The target is DNA-directed RNA polymerase subunit H.

Target sequence: MHVLQPKHVKLKEDEAVKLLEKYNIIKEQLPRIKTSDPAIADLGIKKGDVIKILRKDEAGSEKEYFRVIV

Starting nanobody, numbered sequentially rather than by an antibody scheme: QVQLAESGGGLVQAGGSLRLSCAASGRPFGNNEQGWFRQAPGKERDFVAGIDGSKGNTYYADSVKGRFTITRDNYKNTLYLQMDSLKPEDTAVYYCKGESFDLREIVLERVWGQGTLVTVSS

Co-folded model of the target and the binder:
């Protein structure tokens, strides 16, 4: 797999709750991702799960994006 | 986008003191988690000191506890490391690490500075 492709990780329910509380946000504020998306098809996901997307740019900055499964 | 710049390193005699600064540009640190790490030649990058996000609690590696003090100034958007009673074993490149959370994009960015060299002579 190419090193520039983002990695997708399903958060456990308690991890998702902690994320939302830490940054004072709710699931409705998260951008959405469909269960049919090939990048997450093998993660054992269900509607309402929160996905973390790990991306590292060429400058070495590490970014974590969060999405909710719909 | 946030960028971090460390300063304050240099050559110092054992028993001396230095204060490192880490200035953030772009987005402010705010109440995000921040910390200092160090890397001696041929070794892994090790944790030195950290400051908890909104709570502001401080944490230290055992090797520096009682000698180093981490502080932050949210007005100046700057993280500090006061290093007292320095030992030759403290010789390393010191790196600042920070987090930035963007509520618009719902993205957490983790950023490292370029590093500042501290050399402690015996």
């Amino acid at each position: 797999m190419h090193v520039l492709q983002p990695k997708h990780v399903k958060l456990k329910e308690d991890e998702a709750v902690k994320l939302l509380e830490k940054y004072n946000i709710i699931k409705e504020q998260l951008p959405r991702i469909k269960t049919s998306d090939p990048a997450i098809a093998d993660l054992g996901i269900k509607k309402g799960d929160v996905i973390k997307i790990l991306r590292k740019d060429e400058a070495g900055s590490e970014k974590e994006y969060f999405r909710v499964i719909v | 986008q946030v960028q971090l710049a460390e300063s304050g390193g240099g050559l110092v005699q054992a028993g001396g003191s230095l204060r490192l600064s880490c200035a953030a540009s772009g987005r402010p640190f705010g109440n995000n988690e921040q910390g200092w790490f160090r890397q001696a030649p041929g070794k892994e990058r090790d944790f030195v000191a950290g400051i908890d996000g909104s709570k502001g609690n401080t944490y230290y590696a055992d090797s520096v506890k009682g000698r180093f003090t981490i502080t932050r100034d949210n007005y100046k958007n700057t993280l500090y490391l006061q290093m007292d009673s320095l030992k030759p074993e403290d010789t390393a490149v010191y790196y600042c690490k920070g987090e930035s959370f963007d509520l618009r994009e719902i993205v957490l960015e983790r950023v490292w500075g370029q590093g500042t060299l501290v050399t402690v002579s015996s």

However plausible they seem, all the structures and binding effects described here are computed predictions, not measurements.

## Step 1: I106F

In the nanobody's CDR3 loop, I106 rests against the target's P31 and F66. With I106F, the design is about as likely to bind as before, by the model, so the starting sequence remains the baseline. The ring covers target I25, Q29, L30 and P31, and its backbone hydrogen-bonds to F66. The wider coverage brings no evident gain here.

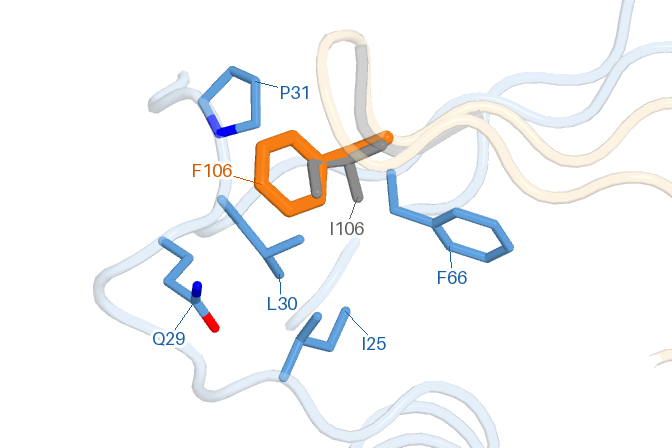
I106F, with the old side chain in gray, the new one in orange, and target I25, Q29, L30, P31 and F66 in blue. In every panel, a dashed line is a polar contact in that particular model; the text counts only contacts that most of the models share.

## Step 2: L103V, V107T, L108M and E109G

All four mutations lie in CDR3. L103 grazes target Y23 and I25, V107 lies against K63 and Y65, L108 pairs backbones with E64, and E109 hydrogen-bonds to S61. The model rates this variant much less likely to bind, and it is dropped. No reliable arrangement of the complex emerges. Flexible glycine may loosen the stretch running alongside the target's strand, but no single mutation can be blamed.

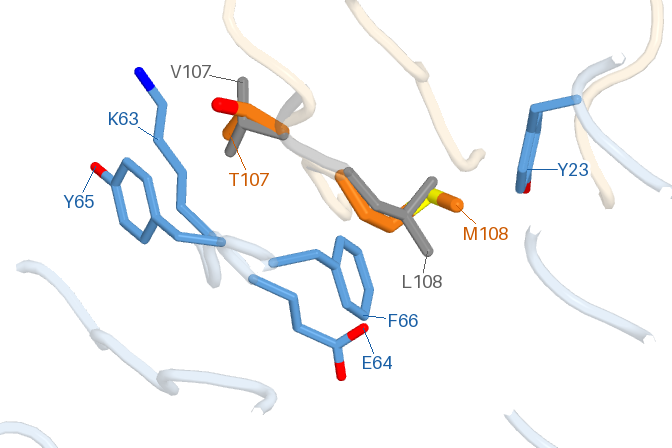
L108M and V107T beside target Y23 and K63 through F66.

## Step 3: F101R

F101R replaces the CDR3 ring that leans on target Y23 with a long, positive side chain. Binding becomes far less likely, by the model, and F101 stays. The nanobody can no longer be placed with confidence. Arginine presumably suits this largely nonpolar spot poorly, and the target's nearby K22 may repel it.

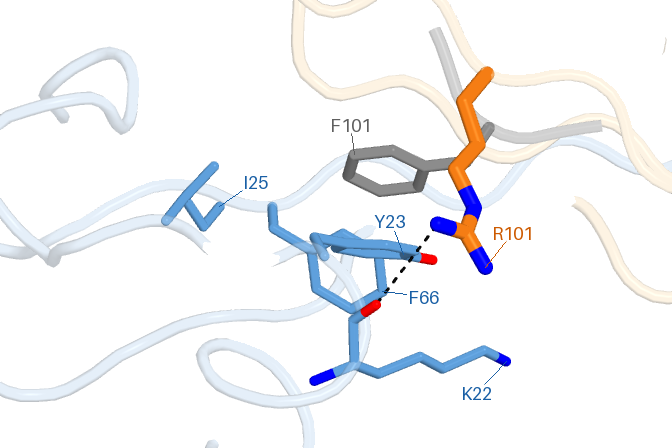
F101R with target K22, Y23, I25 and F66.

## Step 4: L103V

L103V, now alone, shortens a side chain that only brushes target Y23 and I25. The predicted chance of binding hardly moves, and the baseline stands. V103 has no lasting contact with the target, so leucine's light touch seems to be worth little. This mutation alone does not account for step 2.

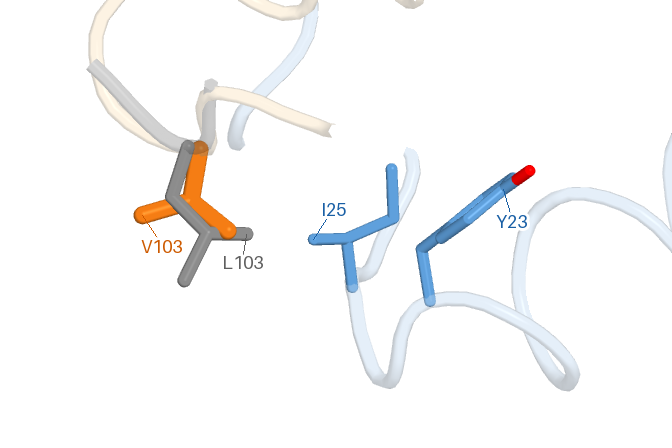
L103V near target Y23 and I25.

## Step 5: E33D, I106A, V107S and E109T

E33, in CDR1, forms a salt bridge with target K22. In CDR3, I106 touches target P31 and F66, V107 touches K63 and Y65, and E109 bonds to S61. By the model, the variant is neither more nor less likely to bind, and it is not kept.

D33 preserves the bridge, A106 still meets P31 and bonds to F66's backbone, and S107 keeps valine's partners, while T109 makes only glancing contact. The nanobody's E105 gains a salt bridge to target K63, which may offset what the smaller side chains give up.

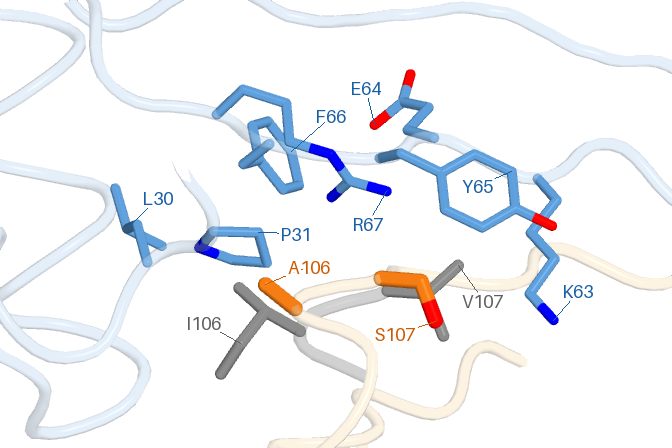
I106A and V107S with target L30, P31 and K63 through R67.

## Step 6: E99Y, F101N, L103Y and I106K

These mutations replace CDR3's salt bridge from E99 to target K22, along with the nonpolar contacts of F101 with Y23, L103 faintly with Y23 and I25, and I106 with P31 and F66. The result is much less likely to bind, by the model, and is discarded. Its position on the target is uncertain. Putting polar asparagine and charged lysine against a hydrophobic surface is a plausible cause.

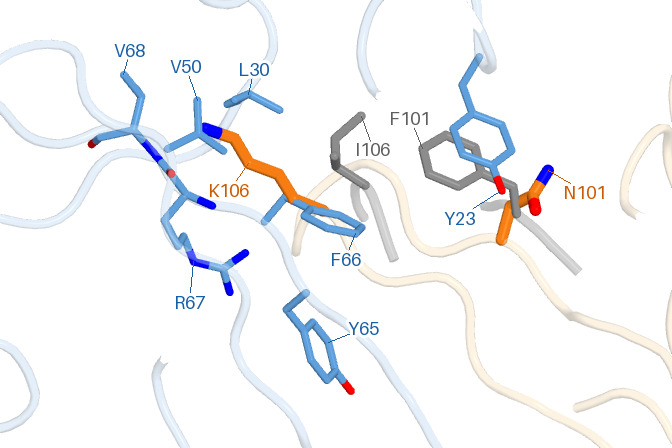
I106K and F101N, laid onto the baseline's pose, with target residues including Y23, L30 and F66.

## Step 7: L108Y

The nanobody's L108 lies against target E64 and shares a backbone hydrogen bond with it. L108Y leaves the design far less likely to bind, according to the model, and is set aside. With no dependable structure, the reason is open, though a broad, rigid ring may not fit here.

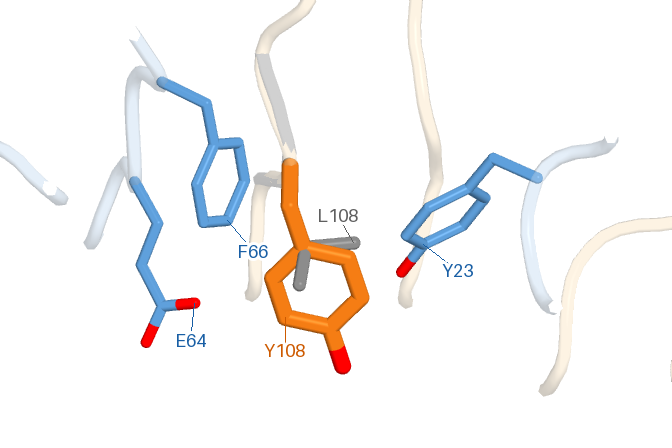
L108Y beside target Y23, E64 and F66.

## Step 8: L108R

L108R gives the same position, beside the target's acidic E64, a positive charge. This design is more likely to bind, by the model, and becomes the baseline.

R108 keeps the backbone bond and adds a salt bridge to E64. It also lies against target Y23 and F66 and hydrogen-bonds to Y23. These gains apparently outweigh its closeness to the target's positive K22 and the loss of nanobody E109's bond to S61. Unlike tyrosine, arginine can thread a flexible chain past the rings and end in a charge that complements E64.

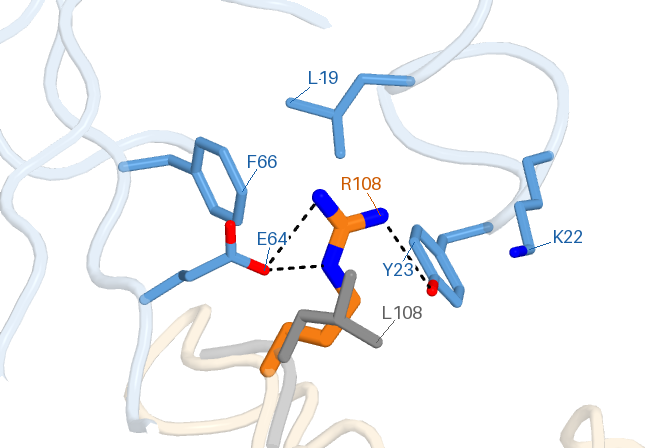
L108R among target L19, K22, Y23, E64 and F66.

## Step 9: F101M, L103K, E109D and R110V

In this baseline, F101 contacts target Y23, I25 and F66, L103 skims Y23 and I25, and E109 meets K63. R110 pairs backbones with target E62 and forms a salt bridge with E64. The four mutations make binding much less likely in the model and are not adopted. No trustworthy complex results. Losing F101's ring is a suspect, given step 3, but its effect is not isolated.

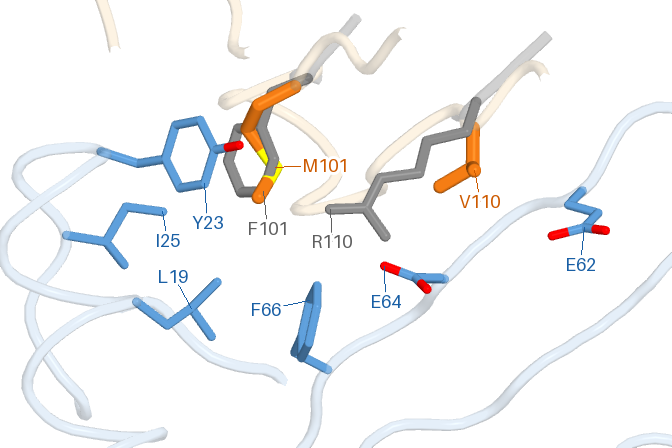
R110V and F101M with target L19, Y23, I25, E62, E64 and F66.

## Step 10: I106F

I106F returns, this time alongside R108. The isoleucine touches target L30, P31 and F66 and bonds to F66's backbone. The modelled likelihood of binding is essentially unchanged, so the baseline holds. The ring again extends to target I25 and Q29, but R108 loses its hydrogen bond to Y23, perhaps cancelling any benefit.

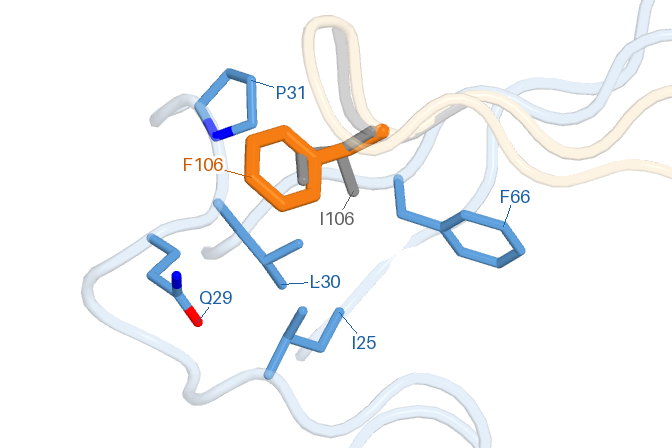
I106F against target I25, Q29, L30, P31 and F66.

## Step 11: N32M, I106F, E109T and R110T

N32, in CDR1, scarcely reaches target Y23, and I106 sits on L30, P31 and F66. E109 touches target K63, while R110 holds E62's backbone and bridges to E64. Together the mutations give a design that is more likely to bind, by the model, and all are carried forward.

F106 spreads over the same patch as before, and M32 makes no persistent contact. T109 hydrogen-bonds to K63, and T110 keeps the backbone bond while giving up the salt bridge. Threonine favors extended strands, so it may steady this segment. Since I106F alone changed little, the gain seems to need at least one of its companions.

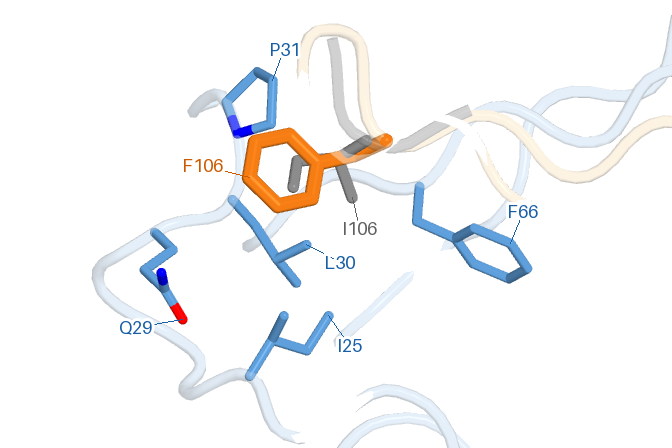
I106F with target I25, Q29, L30, P31 and F66.

## Step 12: G53A, S54K, E99I and L103Y

G53 and S54, in CDR2, have no stable contact with the target. In CDR3, E99 now only grazes target K22 and Y23, and L103 grazes Y23 and I25. The model finds this variant more likely to bind, making it the new baseline.

Y103 settles against Y23 and I25 and hydrogen-bonds to Y23's backbone. A53 and K54 stay clear of the target, I99 just brushes Y23, and R108 no longer crowds target K22. The tyrosine offers the most visible explanation, though the credit belongs to the set.

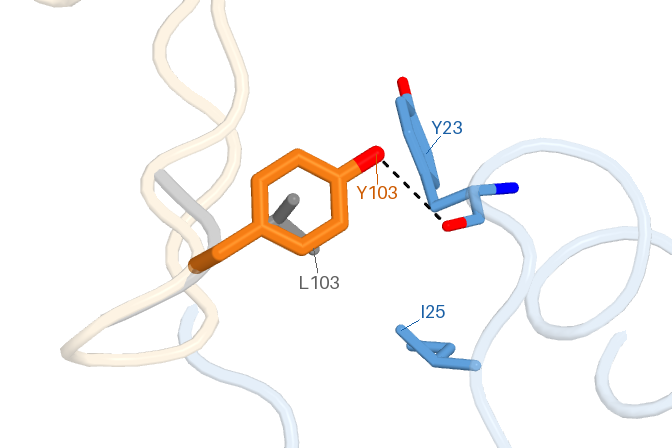
L103Y beside target Y23 and I25.

## Step 13: E33D

E33D shortens the CDR1 side chain that forms a salt bridge with target K22. By the model, the design is about equally likely to bind, and E33 is retained. Aspartate makes the same bridge, probably because the flexible lysine can reach either acid.

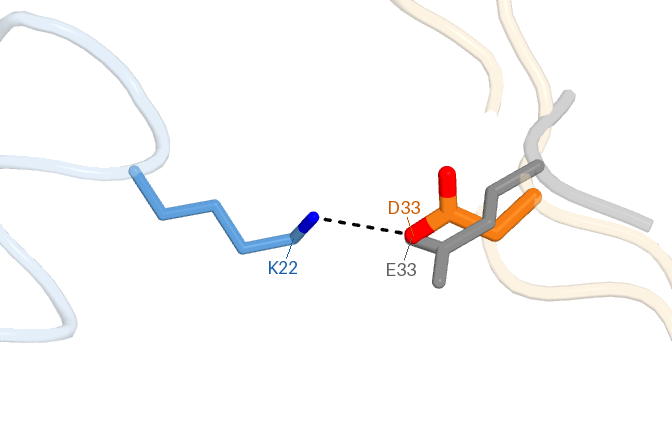
E33D opposite target K22.

## Step 14: F106L

F106L swaps out the ring that covers target I25, Q29, L30 and P31, at a position that also bonds to F66's backbone. The variant is less likely to bind, by the model, so F106 stays. Leucine touches only Q29 and L30, and the backbone bond disappears. Isoleucine matched phenylalanine in earlier baselines, so the cause may be leucine's particular shape, or a loop that has come to rely on the ring.

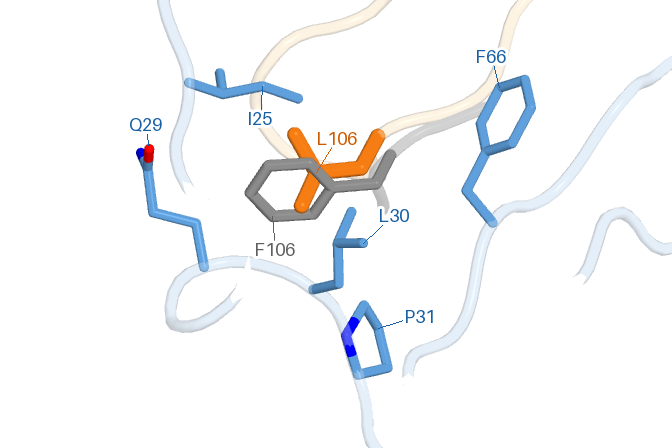
F106L with target I25, Q29, L30, P31 and F66.

## Step 15: F101L, V107P, R108M and T110G

F101 contacts target Y23, I25 and F66, and V107 contacts K63 and Y65. R108 grips target E64 through both charge and backbone, and T110 bonds to E62's backbone. Mutating all four makes the design far less likely to bind, the model predicts, and the baseline is kept. No convincing pose is found. Methionine cannot form the salt bridge, and proline and glycine both tend to disrupt strand pairing, so several causes are possible.

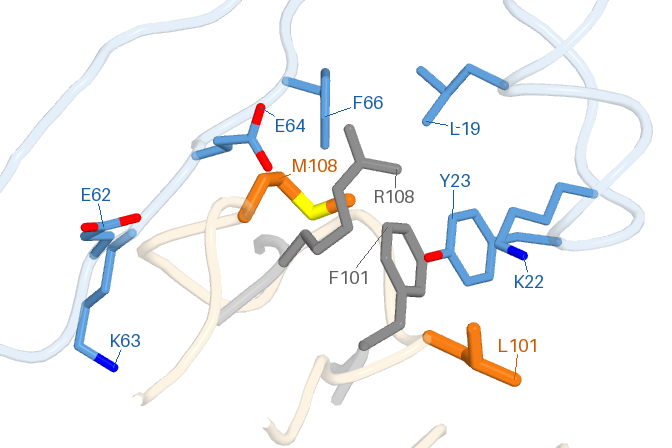
R108M and F101L, laid onto the baseline's pose, with target residues including Y23, E64 and F66.

## Step 16: N31R, F106G, R108L and T110R

N31, in CDR1, has no regular partner on the target. F106 covers the patch around target L30 and P31, R108 bridges to E64, and T110 pairs with E62. Predicted binding is much less likely, and the mutations are dropped.

G106 and L108 keep their backbone bonds, but the ring's packing and R108's bridge are gone. Y103 also loses its hold on target Y23, and R31 barely reaches N24. R110 supplies its own bridge to E64, yet this and the backbone pairing appear insufficient to compensate.

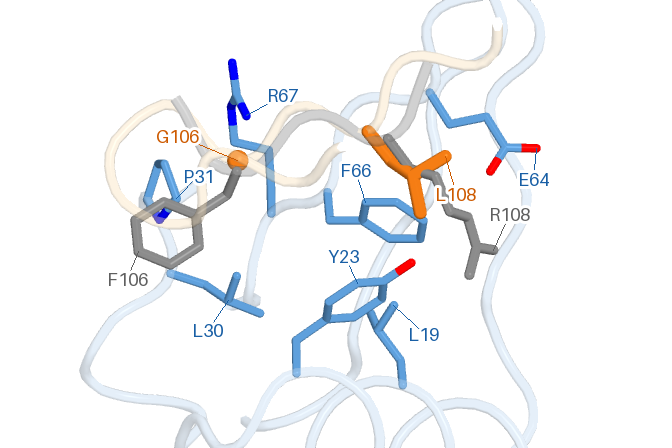
R108L and F106G with target residues including Y23, L30, P31, E64 and F66.

## Step 17: F29M, Y103F, F106Q and V107L

F29, in CDR1, makes no consistent target contact. Y103 bonds to target Y23's backbone, F106 covers I25 and Q29 through P31, and V107 lies on K63 and Y65. By the model, this combination is far less likely to bind, and it goes no further.

F103 still packs but lacks the hydroxyl for the hydrogen bond. Q106 bonds to target Q29's backbone but leaves I25, while L107 adds contact with E64 and M29 remains uninvolved. The missing hydroxyl and a polar amide on a hydrophobic patch may both contribute.

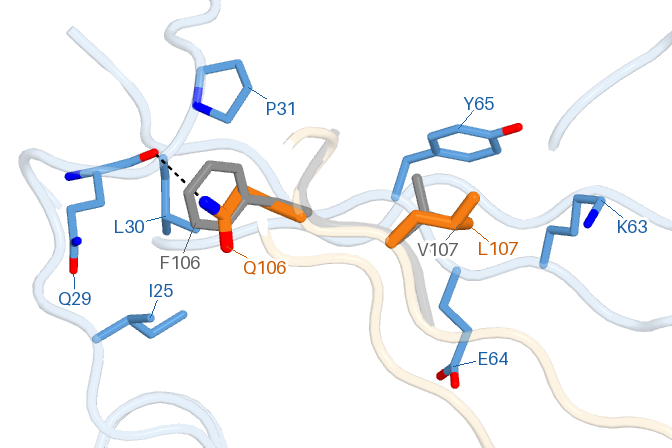
F106Q and V107L with target I25, Q29 through P31, and K63 through Y65.

## Step 18: F101D, E105D, T109V and T110I

F101 sits against target Y23, I25 and F66, while E105 lightly touches P31, Y65 and R67. T109 hydrogen-bonds to target K63, and T110 to E62's backbone. The variant proves much less likely to bind in the model and is rejected. Its placement is unresolved. Aspartate at 101 would bring a charge into a nonpolar cluster, and valine at 109 lacks threonine's hydroxyl, either of which could matter.

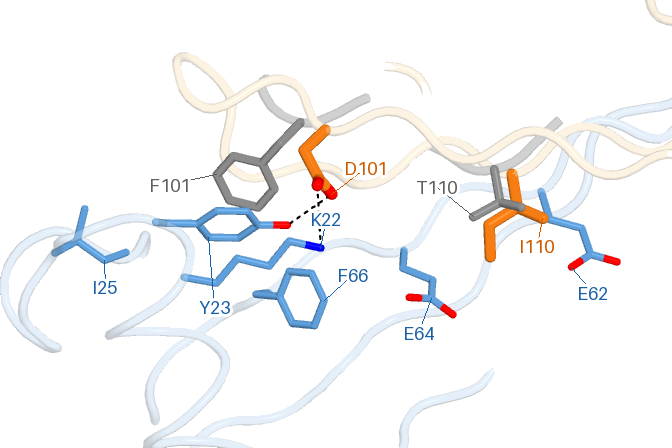
F101D and T110I with target K22, Y23, I25, E62, E64 and F66.

## Step 19: F29S, I99H, F101L and F106L

F29 has no firm target contact, and I99 just brushes target Y23. Between them, F101 and F106 cover target Y23, I25, Q29, L30, P31 and F66. With these mutations, the design is far less likely to bind, by the model, and the baseline is unchanged.

L101 retains only Y23 and L106 only L30. S29 stays uninvolved, H99 grazes target K22 and Y23, and R108 again comes close to K22's like charge. The drop exceeds that of F106L alone, suggesting an added cost from the other mutations, perhaps from losing the second ring.

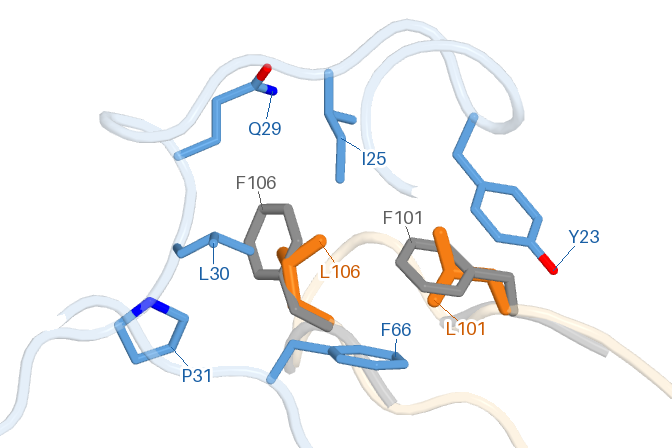
F106L and F101L with target Y23, I25, Q29, L30, P31 and F66.

## What the target wants from a binder

The best design is the baseline from step 12, carrying N32M, G53A, S54K, E99I, L103Y, I106F, L108R, E109T and R110T. By the model, it is far more likely to bind than the starting nanobody, and its interface is confidently predicted.

Final sequence: QVQLAESGGGLVQAGGSLRLSCAASGRPFGNMEQGWFRQAPGKERDFVAGIDAKKGNTYYADSVKGRFTITRDNYKNTLYLQMDSLKPEDTAVYYCKGISFDYREFVRTTVWGQGTLVTVSS

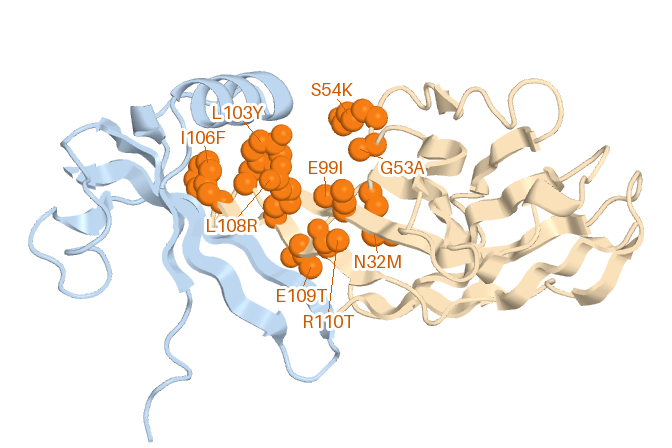
The whole final complex, with the target in pale blue, the nanobody in pale orange, and side chains that differ from the start as orange spheres.

The predictions favor a CDR3 that covers the target's largely nonpolar patch of Y23, I25, L30, P31 and F66 with aromatic rings. Phenylalanine is preferred at binder position 101, where every variant lacking it fares much worse, although only arginine is tested alone. Phenylalanine also beats leucine at 106 in the final setting. Tyrosine at 103 adds packing and a hydrogen bond, though its contribution is never isolated.

They also favor backbone pairing with the target's strand, from binder positions 106, 108 and 110 to F66, E64 and E62. Arginine at 108 is the clearest single gain, combining packing with a salt bridge to E64. Valine at 107 and threonines at 109 and 110 suit this stretch, and either acid at 33 can pair with target K22.

The predictions argue against a charge at 101, tyrosine at 108 and leucine at 106. With less certainty, since they appear only in combinations, they also discourage polar replacements for the rings at 101 and 106, and glycine or proline in the pairing segment.